Scientist: The target is the bacterial cold shock-like protein CspJ: MTTKITGLVKWFNPEKGFGFITPKDGSKDVFVHFSAIQSNEFRTLNENQEVEFSVEQGPKGPSAVNVVAL

The starting minibinder is: SIREELADELIELVGFYAIEANAKKEELKIIGKGVTNVIDYASGEQLKSIKKVIGKIKDPKLVLKMMKEYADAKSSKEIERVLKKYQKLAQ

The two are predicted to dock like this:
């Protein structure tokens, strides 16, 4: 079961393709790598961009997956 | 490539430490510049050594301090100077 959460992009580095999302539900910031962004052409995010995503627990910690810009 | 994999691993590792340290937006910008410089100027062997040092330190605040020092490192020589400093601290 995949739970979708919304959040705002806190910061994103487009040259190296990583950043952080602050969930609107008040939970901790979540790491995002550009490969998790659902796009056919552009895998970048903008500061304060609203996104929908899920959180997966990886060996290093939680990260955003299936990130969609809204 | 092996170098791209090392770079992606470094990015993820620093990112998780930044979350653990509750880094604020301005700090994240400096850390991001440090990571960019490491990826741009470090050799493959230097990248491996940096990852190893981070794994030994394990203190999020100290790791972030190291990455902030890399924000001013714009040559392999400068990368090495910072690396040697933190290798010594990690012992």
């Amino acid at each position: 079961m995949t739970t979708k959460i919304t959040g705002l992009v806190k910061w994103f580095n487009p040259e190296k393709g990583f950043g952080f999302i602050t969930p609107k539900d008040g939970s901790k910031d979540v790491f995002v790598h550009f490969s998790a962004i659902q796009s056919n052409e552009f895998r970048t995010l903008n500061e304060n961009q609203e996104v929908e995503f899920s959180v997966e627990q990886g060996p290093k910690g939680p990260s955003a997956v299936n990130v969609v810009a809204l | 490539s092996i170098r791209e994999e090392l770079a992606d691993e470094l990015i993820e590792l620093v990112g998780f430490y930044a979350i653990e340290a509750n880094a604020k937006k301005e700090e994240l910008k400096i850390i991001g510049k440090g990571v960019t410089n490491v990826i741009d100027y470090a050799s493959g062997e230097q990248l491996k050594s940096i990852k190893k040092v981070i794994g030994k330190i394990k203190d999020p605040k100290l790791v972030l301090k190291m990455m902030k020092e890399y924000a001013d490192a714009k040559s392999s020589k400068e990368i090495e100077r910072v690396l040697k400093k933190y290798q010594k601290l990690a012992q």

Every structure and binding effect here is a computer prediction, not a measurement.

What happens to binding if we change the binder's glutamate 20 to isoleucine and aspartate 40 to glutamate?

Colleague: Predicted binding becomes weaker. In the starting design, our template until something betters it, Glu20 has no stable partner and Asp40 forms a salt bridge with target Lys16. The variant cannot be placed reliably on the target. A longer acid may fit that bridge less well, but either substitution could be responsible.

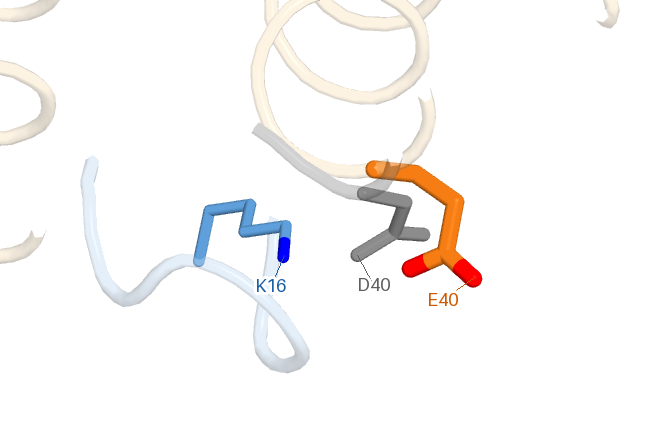
Aspartate 40 to glutamate beside target Lys16, with the old side chain gray, the new one orange and the target's residues blue. In every panel, a dashed line is a polar contact in that particular model; the description keeps to bonds found in a majority of the models.

Scientist: Is the interaction likely to be reinforced by phenylalanine 16 to tyrosine?

Colleague: No, it is predicted to stay about the same, so the template keeps Phe16. From the binder's first helix, either ring rests against target Phe31, Lys60, Gly61 and Pro62. The added hydroxyl seems tolerated but finds no new partner.

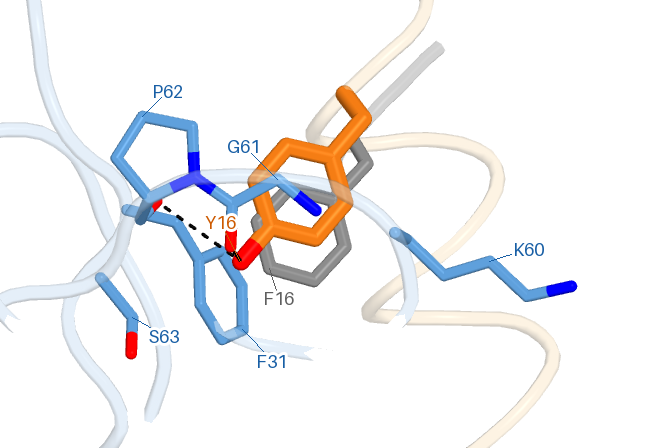
Phenylalanine 16 to tyrosine, with target Phe31, Lys60, Gly61 and Pro62.

Scientist: Would you estimate that isoleucine 19 to phenylalanine improves, impairs or maintains binding?

Colleague: It impairs predicted binding, and Ile19 stays. This first-helix residue nestles against target Phe20, Val30 and Phe31, whereas the variant has no dependable bound arrangement. The space probably suits a branched aliphatic side chain better than a large, rigid ring.

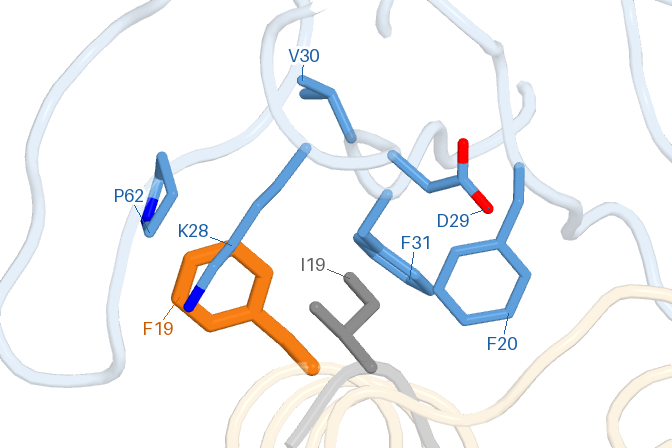
Isoleucine 19 to phenylalanine, with target Phe20, Val30 and Phe31.

Scientist: Do alanine 23 to valine and leucine 28 to glutamine sacrifice binding strength?

Colleague: Yes, computed strength falls, so neither is kept. The backbone of Ala23, in a binder loop, hydrogen-bonds to target Lys10, while Leu28, in the second helix, lies against target Lys10, Trp11 and Phe20. The variant's placement is uncertain. Polar glutamine may cover those rings poorly, or valine may strain the loop.

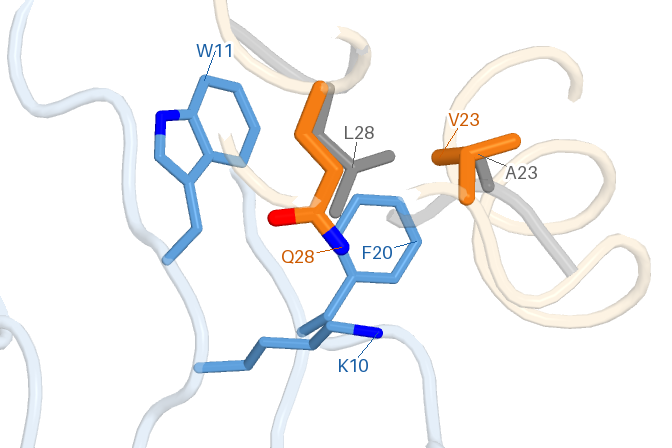
Leucine 28 to glutamine and alanine 23 to valine, overlaid on the template's pose near target Lys10, Trp11 and Phe20.

Scientist: Does complementarity improve with phenylalanine 16 to aspartate, isoleucine 19 to tyrosine and glycine 32 to isoleucine?

Colleague: No, modelled binding worsens, and the template stands. Binder Phe16 and Ile19 both cover target Phe31, and Gly32, in the second helix, skims target Trp11, Asn13 and Phe18. No convincing complex emerges afterward. Putting charge on a hydrophobic patch could hurt, as could crowding at 19 or 32.

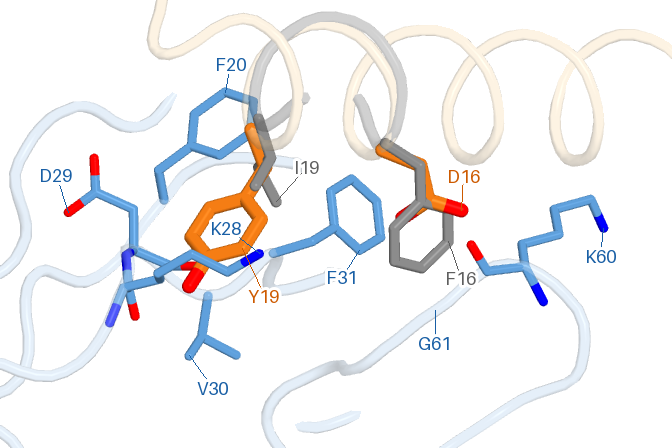
Isoleucine 19 to tyrosine and phenylalanine 16 to aspartate, overlaid on the template's pose near target Phe20, Phe31 and Lys60.

Scientist: Is a variant with glutamate 12 to tyrosine and leucine 28 to tryptophan worse at binding than the template?

Colleague: Yes, it is predicted to be worse and is dropped. Glu12, in the first helix, leans on target Phe31 and pairs with target Lys60. The new contacts are unresolved, but tyrosine cannot supply that salt bridge, and tryptophan may be too bulky for Leu28's place.

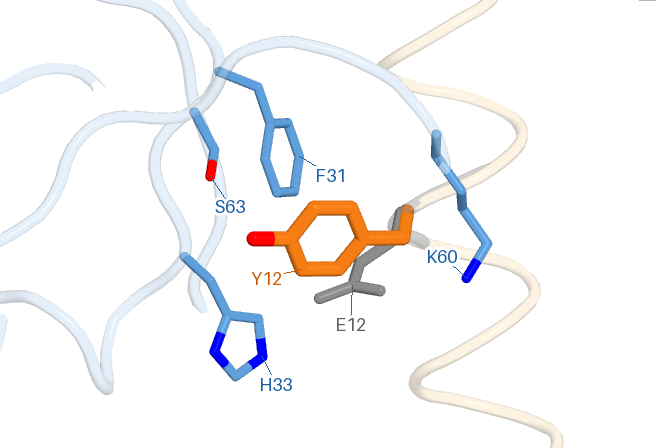
Glutamate 12 to tyrosine, overlaid on the template's pose near target Phe31, His33 and Lys60.

Scientist: What consequence does isoleucine 39 to valine have for binding?

Colleague: Essentially none is predicted, and Ile39 remains. Both side chains reach target Lys16 from the second helix, so isoleucine's extra carbon appears dispensable.

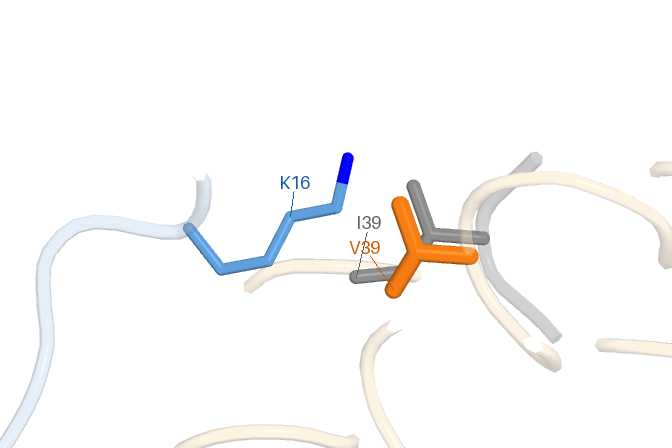
Isoleucine 39 to valine beside target Lys16.

Scientist: Is glycine 15 to alanine likely to reinforce the interaction?

Colleague: Yes, predicted binding is reinforced, and this becomes the template. Gly15, in the first helix, only grazes target Phe20 and Phe31, while alanine sits against both. Its methyl group probably fills a small gap, and alanine also favors a helix more than glycine does.

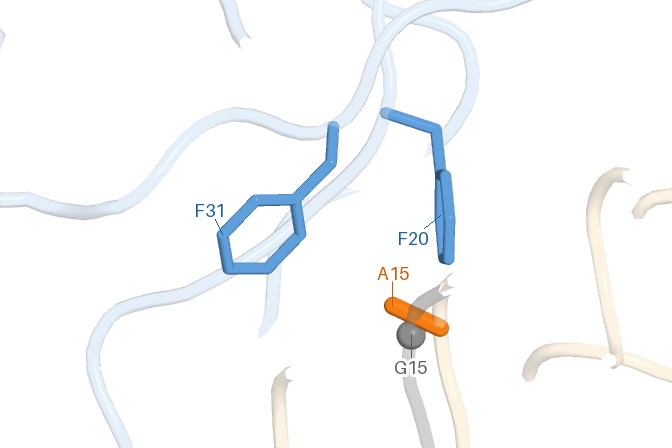
Glycine 15 to alanine, with target Phe20 and Phe31.

Scientist: What is your estimate for glutamate 12 to arginine, isoleucine 19 to glutamate and lysine 29 to glutamine?

Colleague: They are expected to impair binding greatly, and none is kept. Binder Glu12 pairs with target Lys60, Ile19 covers the hydrophobic patch, and Lys29, in the second helix, meets target Trp11. The variant finds no clear docking position. Arginine may repel Lys60, and burying glutamate would be costly, though this step cannot separate the effects.

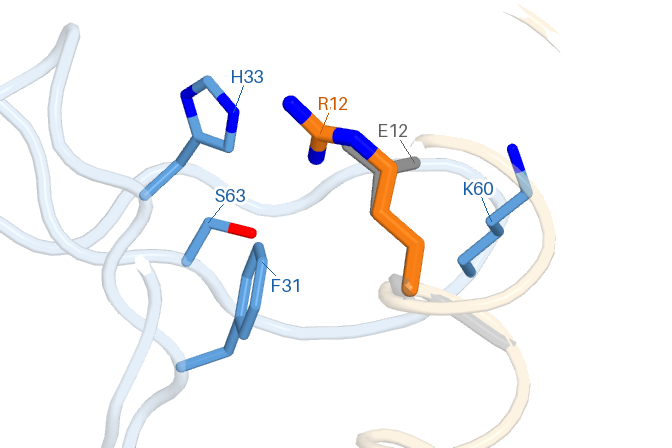
Glutamate 12 to arginine, overlaid on the template's pose near target Phe31, His33 and Lys60.

Scientist: Do lysine 24 to serine, leucine 28 to tyrosine and glutamate 45 to lysine sacrifice strength?

Colleague: No, predicted strength improves, and all three enter the template. Tyr28 keeps leucine's contacts with target Lys10, Trp11 and Phe20, and adds packing and a hydrogen bond with target Asp29. Binder Lys25 also settles against Lys10. Loop position 24 only brushes Lys10 either way, and position 45, in the third helix, has no lasting contact before or after. Tyrosine is the likeliest contributor, but it is not tested alone.

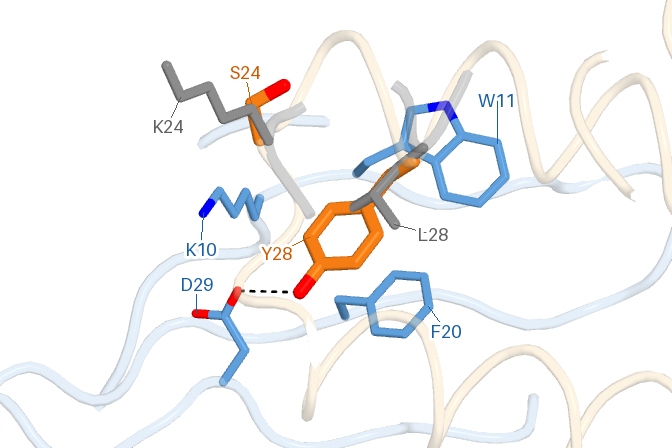
Leucine 28 to tyrosine and lysine 24 to serine, with target Lys10, Trp11, Phe20 and Asp29.

Scientist: Does lysine 51 to alanine improve complementarity?

Colleague: No, computed binding worsens sharply, so Lys51 stays. This third-helix residue makes no consistent contact with the target, yet the variant cannot be docked with confidence. The contacts do not explain the loss.

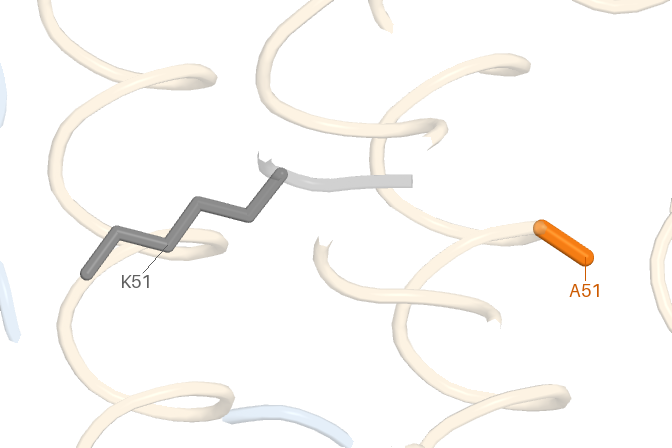
Lysine 51 to alanine, overlaid on the template's pose, with no target residue near enough to draw.

Scientist: Is binding worse with glutamate 9 to tryptophan, tyrosine 28 to glutamate and lysine 29 to glutamate?

Colleague: Yes, far worse in the prediction, and the template holds. Binder Glu9 and Lys29 lie at the fringes of target Lys60 and Trp11, respectively, while Tyr28 is closely engaged. The variant's contacts are uncertain, but replacing that ring with an acid beside target Asp29 plausibly trades packing for repulsion.

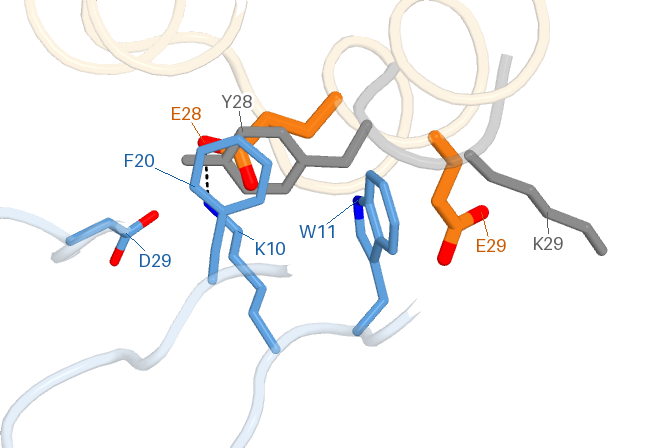
Tyrosine 28 to glutamate and lysine 29 to glutamate, with target Lys10, Trp11, Phe20 and Asp29.

Scientist: What does glutamate 20 to methionine do to binding?

Colleague: Modelled binding becomes weaker, so Glu20 stays. In this template it lightly touches target Lys28 from the first helix. Methionine has no regular partner, although binder Asn22 gains a hydrogen bond to Lys28. Losing a loose charge attraction may be the cost.

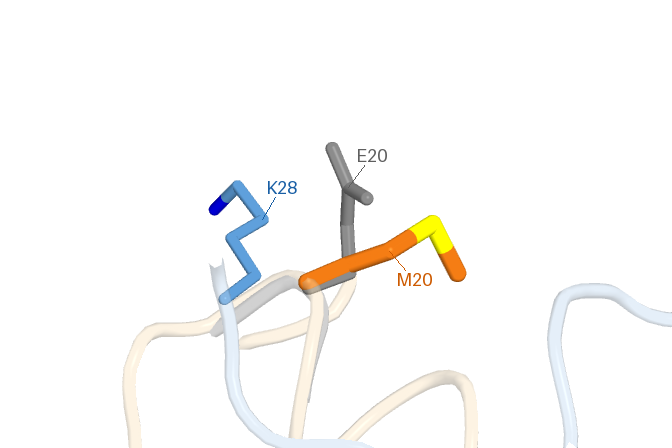
Glutamate 20 to methionine near target Lys28.

Scientist: Are asparagine 22 to glycine, tyrosine 28 to leucine and leucine 83 to alanine likely to reinforce the interaction?

Colleague: No, they are predicted to undermine it and are discarded. Leu28 retains target Lys10 and Phe20 but loses Trp11 and Asp29, including the hydrogen bond. Loop position 22 loses its faint contact with target Lys28, and position 83, in the fifth helix, engages the target in neither form. This supports Tyr28, though the other substitutions could also loosen the binder's fold.

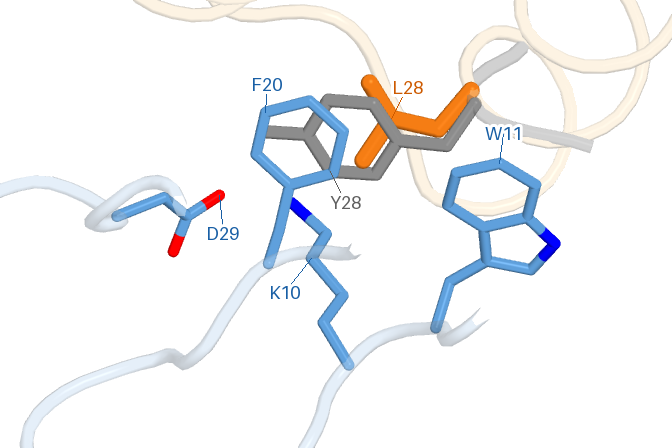
Tyrosine 28 to leucine, with target Lys10, Trp11, Phe20 and Asp29.

Scientist: Would tyrosine 28 to lysine, lysine 29 to glutamate and isoleucine 39 to glutamate improve, impair or maintain binding?

Colleague: They severely impair predicted binding, leaving the template unchanged. They remove Tyr28's ring and its hydrogen bond to target Asp29, Lys29's glancing contact with target Trp11, and Ile39's nonpolar surface against target Lys16. No trustworthy complex results. Charged replacements may pack poorly here, even with opposite charges nearby.

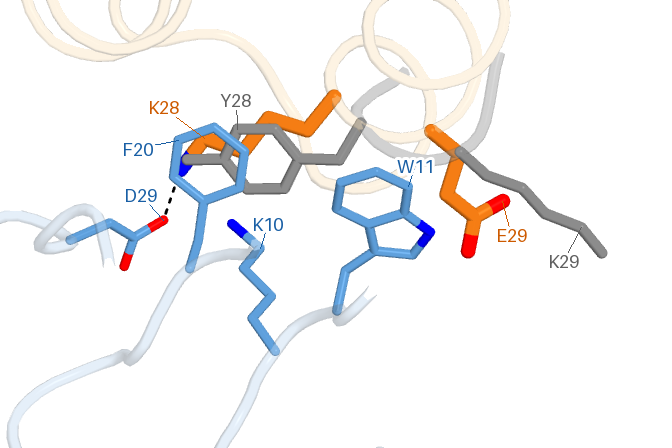
Tyrosine 28 to lysine and lysine 29 to glutamate, with target Lys10, Trp11, Phe20 and Asp29.

Scientist: Is strength sacrificed by lysine 25 to isoleucine, tyrosine 28 to histidine and aspartate 40 to lysine?

Colleague: Yes, a great deal of computed strength, so none carries forward. From the second helix, Lys25 and Asp40 form salt bridges with target Glu47 and Lys16, respectively, although Asp40 also sits near the target's like-charged Glu15. The variant's position is unclear, but neither replacement can make the same bridge, and histidine offers less surface than tyrosine.

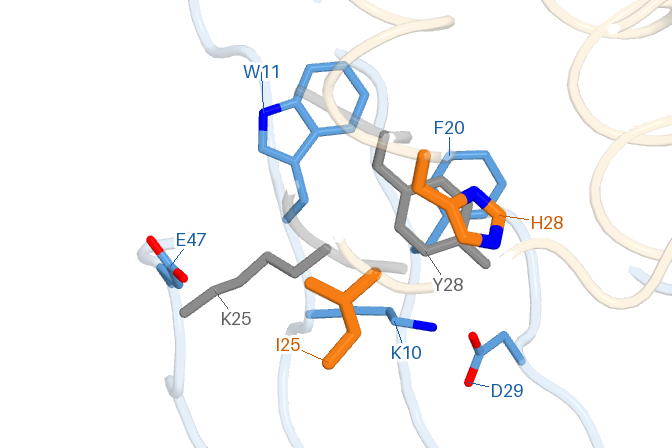
Tyrosine 28 to histidine and lysine 25 to isoleucine, with target Lys10, Trp11, Asp29 and Glu47.

Scientist: Do aspartate 8 to glutamine and alanine 23 to leucine improve complementarity?

Colleague: No, predicted binding worsens, and both are dropped. Position 8 stays marginal, brushing target His33 and now Phe31. Ala23 only skirts target Lys10 and Asp29 in this template, whereas Leu23 makes a backbone hydrogen bond to Lys10. Binder Lys25 gains a hydrogen bond to target Asn48, and Lys29 a salt bridge with target Glu47. However, Tyr28 loses its packing against target Trp11, which may outweigh those gains.

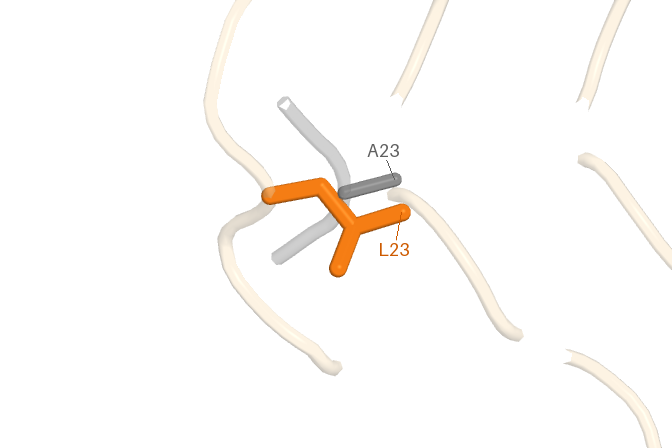
Alanine 23 to leucine, with no target residue near enough to draw.

Scientist: Is a variant with isoleucine 11 to tryptophan, glutamate 20 to leucine and isoleucine 39 to alanine worse than the template?

Colleague: Yes, its expected binding is much worse, and it is set aside. Ile11, in the first helix, fits against target Phe18 and Phe31, Glu20 grazes target Lys28, and Ile39 meets target Lys16. Without a reliable complex, crowding at 11, lost charge at 20 and reduced packing at 39 all remain possible causes.

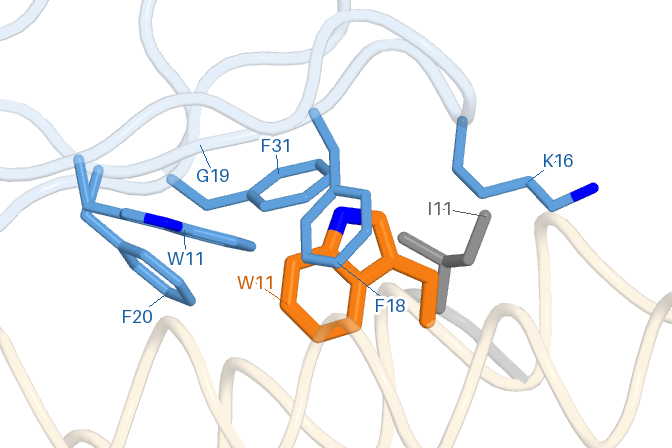
Isoleucine 11 to tryptophan, overlaid on the template's pose near target Phe18, Phe20 and Phe31.

Scientist: What consequence do tyrosine 17 to lysine and lysine 25 to arginine have?

Colleague: Predicted binding becomes stronger, and both join the template. Arg25 preserves the packing against target Lys10 and the bridge to Glu47, adding hydrogen bonds to the target's Lys10 backbone and Asn48. Binder Glu12 loses its packing against target Lys60 but keeps their salt bridge. Position 17, in the first helix, has no persistent contact either way. Arginine's several hydrogen-bond donors plausibly explain the gain, though Lys17 may contribute.

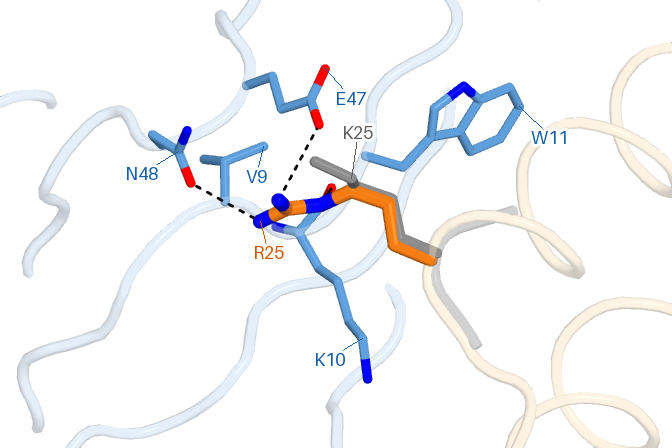
Lysine 25 to arginine, with target Lys10, Glu47 and Asn48.

Scientist: Which design is best overall?

Colleague: The template we now have: SIREELADELIELVAFKAIEANASREEYKIIGKGVTNVIDYASGKQLKSIKKVIGKIKDPKLVLKMMKEYADAKSSKEIERVLKKYQKLAQ

It carries glycine 15 to alanine, tyrosine 17 to lysine, lysine 24 to serine, lysine 25 to arginine, leucine 28 to tyrosine and glutamate 45 to lysine. It is predicted to bind far better than the starting design, with a confidently modelled interface.

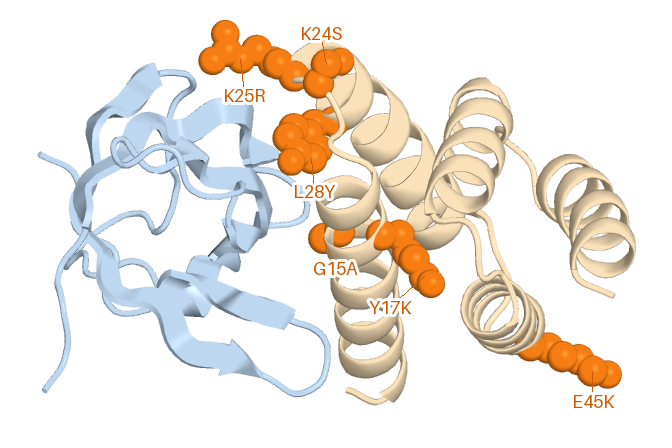
The whole final complex, with the target pale blue, the binder pale orange and side chains that differ from the start as orange spheres.

Scientist: So what does this target want from a binder?

Colleague: The predictions favor closely fitted nonpolar side chains over target Phe18, Phe20 and Phe31: binder Ile11, Ala15, Ile19, and phenylalanine or tyrosine at 16. They also favor Tyr28, which covers target Trp11 and Phe20 while hydrogen-bonding to Asp29, and Arg25, which links target Lys10, Glu47 and Asn48, though both arrive alongside other substitutions.

Around that core, they favor acids at binder positions 12 and 40 facing target Lys60 and Lys16, with isoleucine or valine at 39. Binder Asp8 and Thr36 add hydrogen bonds to target His33 and Asn13.

They disfavor phenylalanine at 19 and, on evidence from combined substitutions, tryptophan at 11 or 28 and charges at 16, 19, 28 or 39. They also favor keeping Glu20 and Lys51, since replacing either weakens predicted binding despite little or no contact with the target.